Engineer: The target is GMP synthase from Bacilli: MKMNVLQHSIHEGIGLIGEWAENNGYEVNVYQAANNNVKLPEVIDTDMLVVLGGPMSVNDDEEWIVKERELIRGMLMAHKSYLGICFGAQQLSKTLGGDVSSCPKEVGWGEVKRLSNIIPGVPEKLDVLHWHGEQFRLPTEATPLFSSPLVENQGFIINENAIGLQFHLEMNEAGVREVVENDSKFIKGNKLKQSAADILKHKIPEMNKQALFAMLDYIKD

The starting minibinder is: MPNLDAPVIVFFANGDTQEMTLRKVVALGAQGFERQLRRNPTAPYPPGVRRARDVETGEEYEITLRLHPTAESLSYTIEINGELIVSREVER

Backbone model:
Amino acid sequence: MKMNVLQHSIHEGIGLIGEWAENNGYEVNVYQAANNNVKLPEVIDTDMLVVLGGPMSVNDDEEWIVKERELIRGMLMAHKSYLGICFGAQQLSKTLGGDVSSCPKEVGWGEVKRLSNIIPGVPEKLDVLHWHGEQFRLPTEATPLFSSPLVENQGFIINENAIGLQFHLEMNEAGVREVVENDSKFIKGNKLKQSAADILKHKIPEMNKQALFAMLDYIKD
Amino acid sequence: MPNLDAPVIVFFANGDTQEMTLRKVVALGAQGFERQLRRNPTAPYPPGVRRARDVETGEEYEITLRLHPTAESLSYTIEINGELIVSREVER
């Protein structure tokens, strides 16, 4: 089984997804996809596609962003497993005709509520890491999975095999430190009103790993 | 028989297009249909329809996937403009 991972920043890696992949017999291949010269994997060579976050907007005028959506579309046509995080969730929505636009900036730890019980093992509430200033509209085909008070659409699933999450469950403590240290200016003006120190002091809830793994278990072949 | 190696523009519901060979459209459709059947073999599957246009000639294609259950077996077909391209028996 092959998990191909599209990474857009050296500071936003696969995190806990890598642990799940190892435990489930997936060979992980990481592609530095924010580059017009990188050859993306083919659908036939991909059992699960993971598209991570990044500092760009899906609305930026870059060829690689469009090429990435072409791969995502092929995965959807083949009904293969997909997990998109932040930027990757927005790419999934946009591939299916959703829109991506500005929202109240959320940076730090905040609660999301489950909107559907379709995925076993996902609790009704999660305390998750937010790091975004854009939101997606749900594609017509989507089942909504999560919401927050400030941003209605926080997660969705398509065809029981493709999940988009606006928030982060994949980051371990090192990952949280990495994003805080390398994008600290983004914290300013966020609506959760958390400082870098507040974010770093917060313990990562153990339920977040369990929820992430439950979602990966649900979409895997 | 359509030329399966022909480059085509595939049309999606959101108005996007994507260039690929007609062979790739058929292969992705077949793979997707077989994966859905493995996950949920008893669900109803209406015909799947995809539209494409030949890049050079402008010829329009309608690619249709249909499930054909019988008392003994399960099979599916893929047709392009009504011409049979794939006929495959699905392992249960």

Analyst: Every structure and binding outcome here is a computed prediction, not a measurement.

Engineer: Could K24Y with Q31M weaken the interaction with the target?

Analyst: Unlikely; the pair should strengthen it. On the binder's first helix, Lys24 loses its salt bridge to target Glu42, and Tyr24 only grazes Glu42 and Val43. Met31, like the glutamine before it, brushes target Ala78 and Lys80. These contacts don't explain the gain. This design becomes the template, the best so far and the base for further mutations.

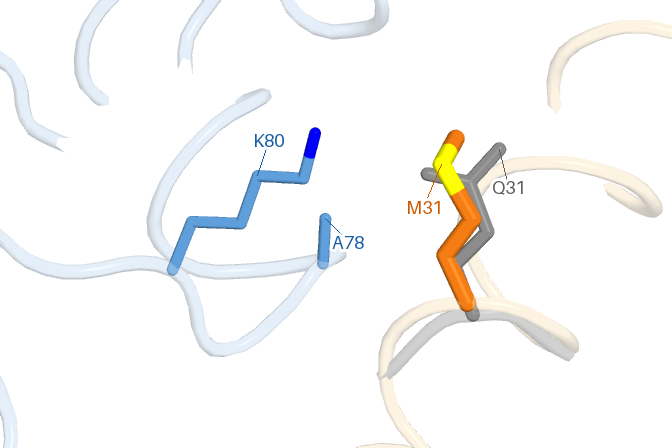
Q31M near target Ala78 and Lys80, with the old side chain gray, the new one orange and target residues blue. These views use one predicted model apiece and draw its polar contacts as dashes; the text follows the consensus of the predictions, so the two can differ.

Engineer: Compared with the template, do R35I and R38I improve binding?

Analyst: No, predicted binding declines sharply. Both helix arginines form salt bridges with target Asp221, and Arg35 also hydrogen-bonds to Ser81 and the backbones of His79 and Ile219. Isoleucine's side chain can do neither, which may be why no reliable bound arrangement emerges.

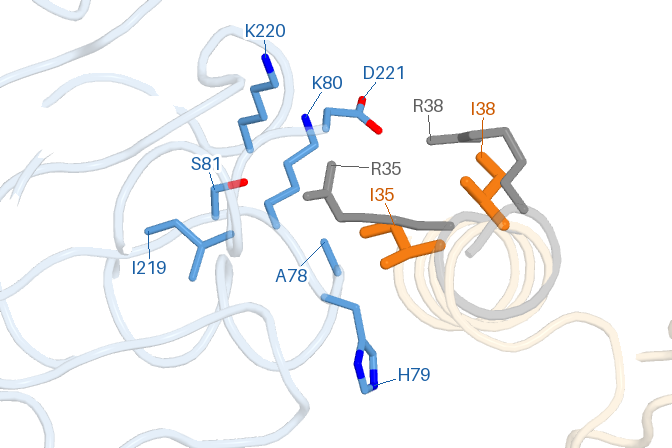
R35I and R38I overlaid on the template's pose, near target His79, Ser81 and Asp221.

Engineer: Would R50Y with Y61F hurt how this binder sticks?

Analyst: No, it should help, and both mutations join the template. On the third strand, Tyr50 rests against target Met77, as Arg50 does. An aromatic ring plausibly suits methionine better, but Y61F may contribute too, although neither residue at 61 keeps contact with the target.

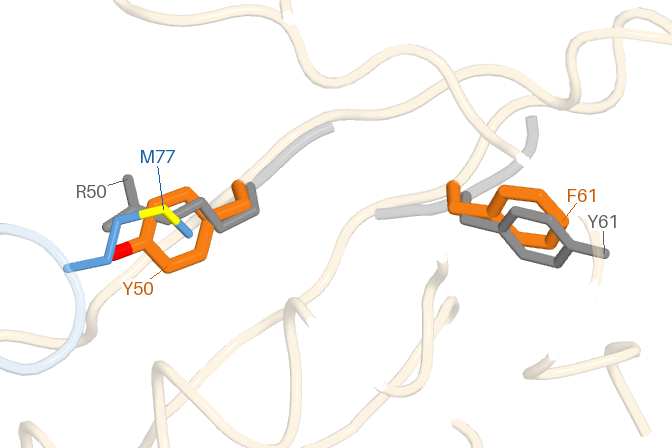
R50Y and Y61F, with target Met77.

Engineer: Is binding better after N14V and Y50G, or not?

Analyst: It's predicted to be far worse, with no dependable placement of the binder. In the template, loop residue Asn14 hydrogen-bonds to the backbone of target Thr95 and lies against Leu96 and Gly97. Valine lacks that amide, and glycine removes the ring covering target Met77. Either loss could be responsible.

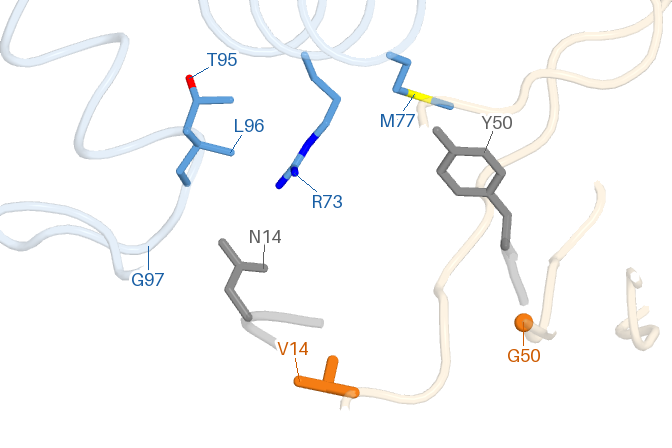
N14V and Y50G overlaid on the template's pose, near target Met77, Thr95 and Gly97.

Engineer: In which direction do G32Q and R35I push binding?

Analyst: Steeply downward in the prediction, leaving the docking uncertain. Helix residue Gly32 skims target Met77, Ala78 and His79, so glutamine may crowd that spot. Isoleucine again removes Arg35's polar bonds, so the two effects can't be separated.

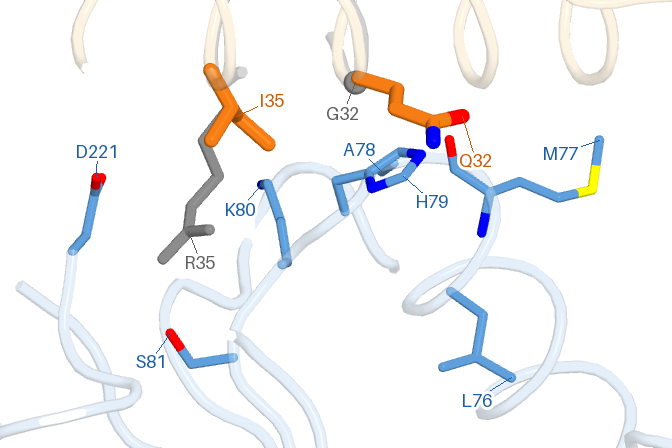
G32Q and R35I overlaid on the template's pose, near target Met77, His79 and Asp221.

Engineer: Could R35Q with Y50K weaken the interaction?

Analyst: Unlikely; it should stay similar, and the template stands. Gln35 loses much of the arginine's network but still leans on target His79 and hydrogen-bonds to Asp221. Lys50 keeps the contact with target Met77, and binder Met31 settles against Ala78. In this pairing, a neutral polar group seems sufficient at 35.

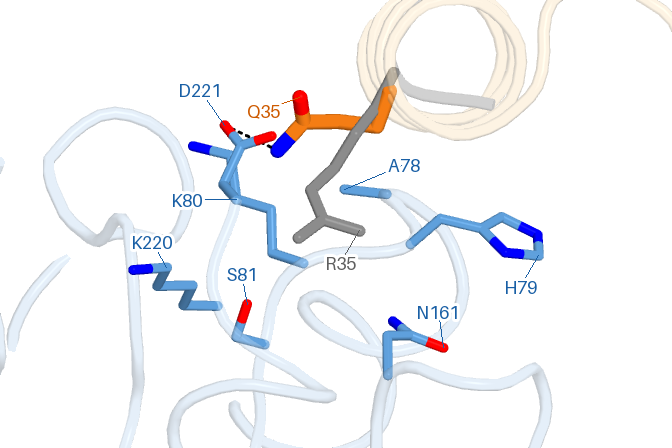
R35Q near target His79, Lys80 and Asp221.

Engineer: Against the template, does the version with F12L and Y50Q bind better?

Analyst: No, modelled binding falls a long way. Phe12, on the first strand, touches target Arg73 and Met77, whereas Leu12 reaches only Arg73. Gln50 also lets go of Met77. Uncovering that methionine probably costs more than binder Gln18's new contact with Arg73 returns.

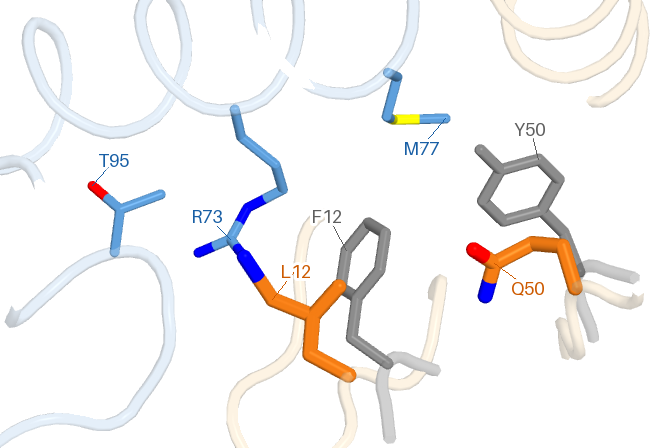
F12L and Y50Q near target Arg73 and Met77.

Engineer: Would Q36A with R39P hurt binding?

Analyst: Yes, it's predicted to hurt badly, and no convincing complex forms. In the template, Gln36 sits against target His79, while Arg39 hydrogen-bonds to the backbones of Tyr218 and Lys220. Alanine shortens the first side chain, and proline cannot donate those bonds and may distort the helix.

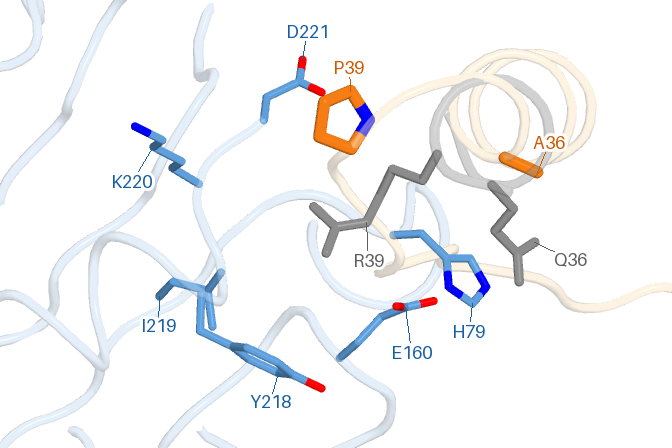
Q36A and R39P overlaid on the template's pose, near target His79, Tyr218 and Lys220.

Engineer: Is binding better after Q18R and R39E?

Analyst: No, it's expected to be much worse, with the binder's position unresolved. Gln18, on the second strand, normally touches target Glu70. Glutamate at 39 cannot donate arginine's hydrogen bonds and may be repelled by target Glu160 and Asp221, though Q18R could share the blame.

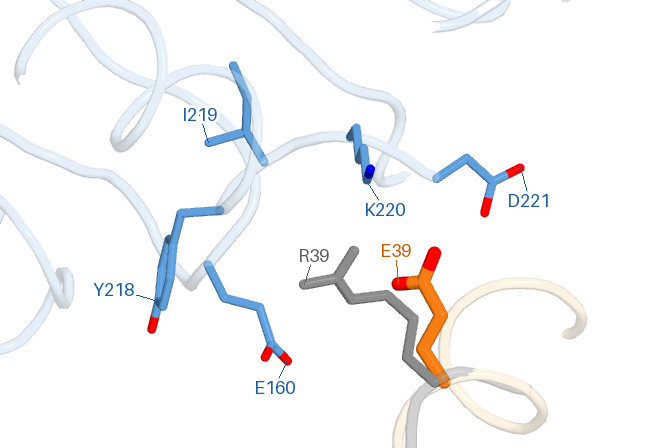
R39E overlaid on the template's pose, near target Glu160, Lys220 and Asp221.

Engineer: Which way do R35K and Y50F push binding?

Analyst: Downward, by the prediction. Lys35 keeps target His79 and the Asp221 salt bridge, but loses Lys80 and the hydrogen bonds to Ser81 and the backbone. Phe50 still covers target Met77. Since the Gln35 design also sheds bonds yet holds level, the contacts don't fully explain this decline.

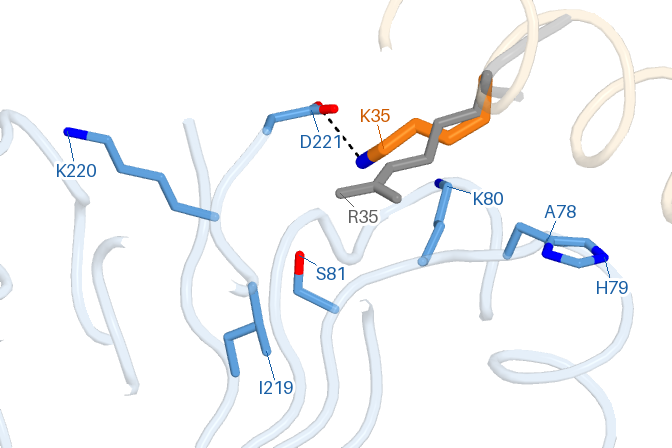
R35K near target His79, Ser81 and Asp221.

Engineer: Could V25L with N40R weaken the interaction?

Analyst: Unlikely; they should strengthen it, and both enter the template. Helix residue Val25 hardly reaches target Met77, while the longer leucine packs against it. In the loop, Asn40 has no lasting partner, but Arg40 forms a salt bridge with target Glu160 and a hydrogen bond with Tyr218. Either mutation could drive the gain.

Elsewhere, binder Asn14, Asp16 and Met31 pick up target Arg73, Arg69 and Ala78, respectively. Binder Phe12 and Met20 release Met77, and Asn14 leaves Gly97.

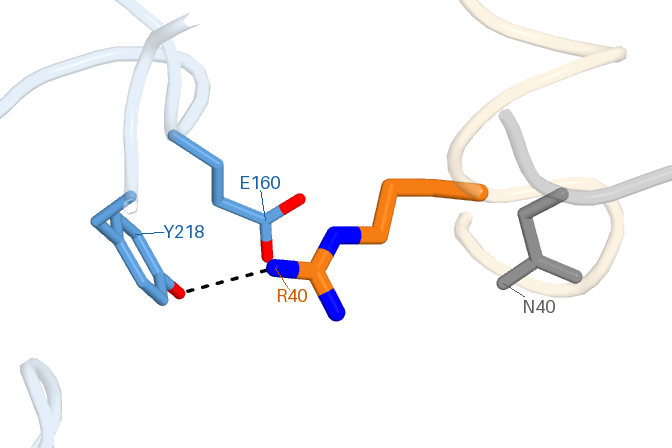
N40R near target Glu160 and Tyr218.

Engineer: Compared with this template, do A13D and L67M improve binding?

Analyst: No, predicted binding is on a par, so neither is kept. Loop position 13 and strand position 67 make no stable target contact before or after, which probably explains the tolerance.

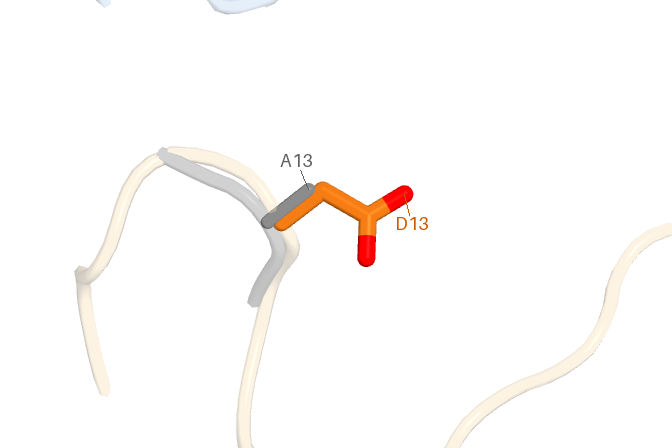
A13D, with no target residue close enough to draw.

Engineer: Would F12Q with R39Y hurt how the binder sticks?

Analyst: Yes, it's predicted to hurt severely, leaving no trustworthy pose. Glutamine removes the ring lying against target Arg73, and tyrosine is unlikely to reproduce Arg39's bonds to the backbones of target Ile219 and Lys220. Both changes may matter.

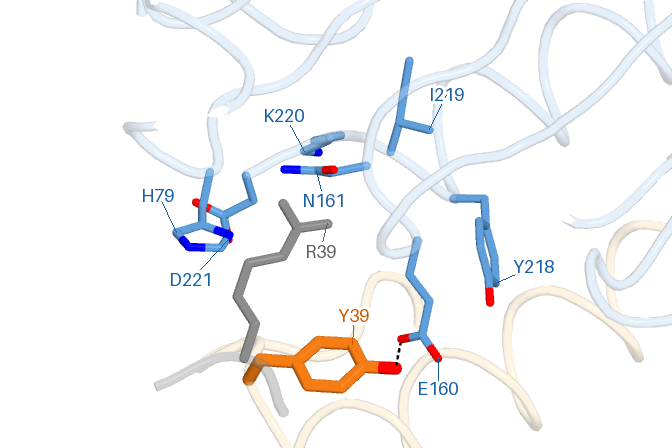
R39Y near target Ile219, Lys220 and Asp221.

Engineer: Is binding better after F12E and G32E, or not?

Analyst: It's computed to be far worse, without a well-defined binding mode. Phe12's ring again disappears from target Arg73. Glutamate at 32 adds bulk and charge where glycine just meets target Met77, Ala78 and His79, possibly too tight a space.

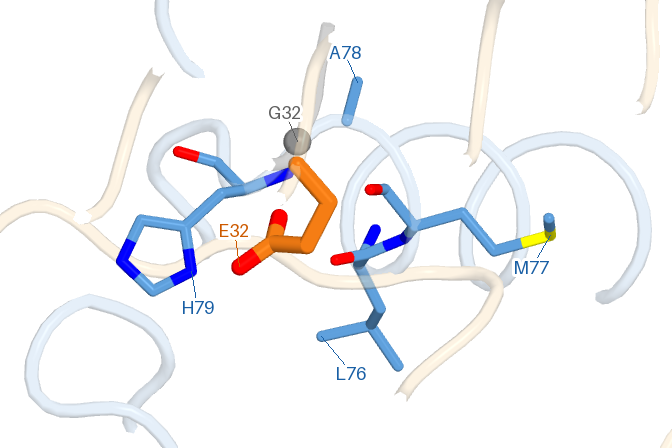
G32E overlaid on the template's pose, near target Met77, Ala78 and His79.

Engineer: In which direction do Q18N and R40K push binding?

Analyst: Far downward, as modelled. The shorter Asn18 loses target Glu70. Lys40 forms salt bridges with target Glu160 and Asp221, but gives up arginine's packing against Glu160 and its bond to Tyr218. Binder Arg39 also loses the Lys220 backbone. Both swaps look conservative, which suggests that reach and geometry matter beyond charge.

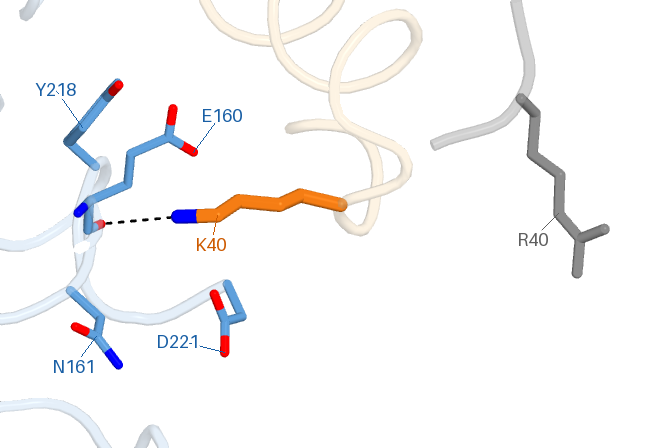
R40K, with the old binder overlaid on the new pose, near target Glu160, Tyr218 and Asp221.

Engineer: Which design is best overall?

Analyst: The one carrying K24Y, V25L, Q31M, N40R, R50Y and Y61F, predicted to bind far better than the start: MPNLDAPVIVFFANGDTQEMTLRYLVALGAMGFERQLRRRPTAPYPPGVYRARDVETGEEFEITLRLHPTAESLSYTIEINGELIVSREVER

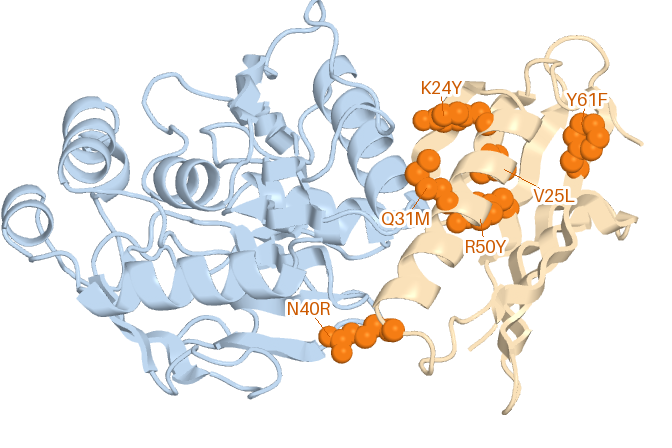
The final complex, with the target pale blue, the binder pale orange and side chains changed from the start as orange spheres.

Engineer: What does this target want from a binder?

Analyst: The predictions favor nonpolar cover for target Met77, supplied by binder Leu25, Leu28 and Tyr50, with Met31 against Ala78. Alongside, binder Phe12 offers a ring to target Arg73, Asn14 hydrogen-bonds to it, Asp16 pairs with Arg69 and Arg73, and Gln18 reaches Glu70.

They also favor long hydrogen-bond donors: binder Arg35 for target His79 and Asp221, Arg39 for the Ile219 and Lys220 backbones, and Arg40 for Glu160 and Tyr218, with Gln36 resting on His79. Glutamine at 35 is tolerated together with lysine at 50.

They disfavor losing the ring at 12, enlarging Gly32, placing isoleucine at 35, replacing Arg39, uncovering target Met77, or shortening 18 while swapping 40 to lysine. Because the mutations come in pairs, each single-position preference remains an inference.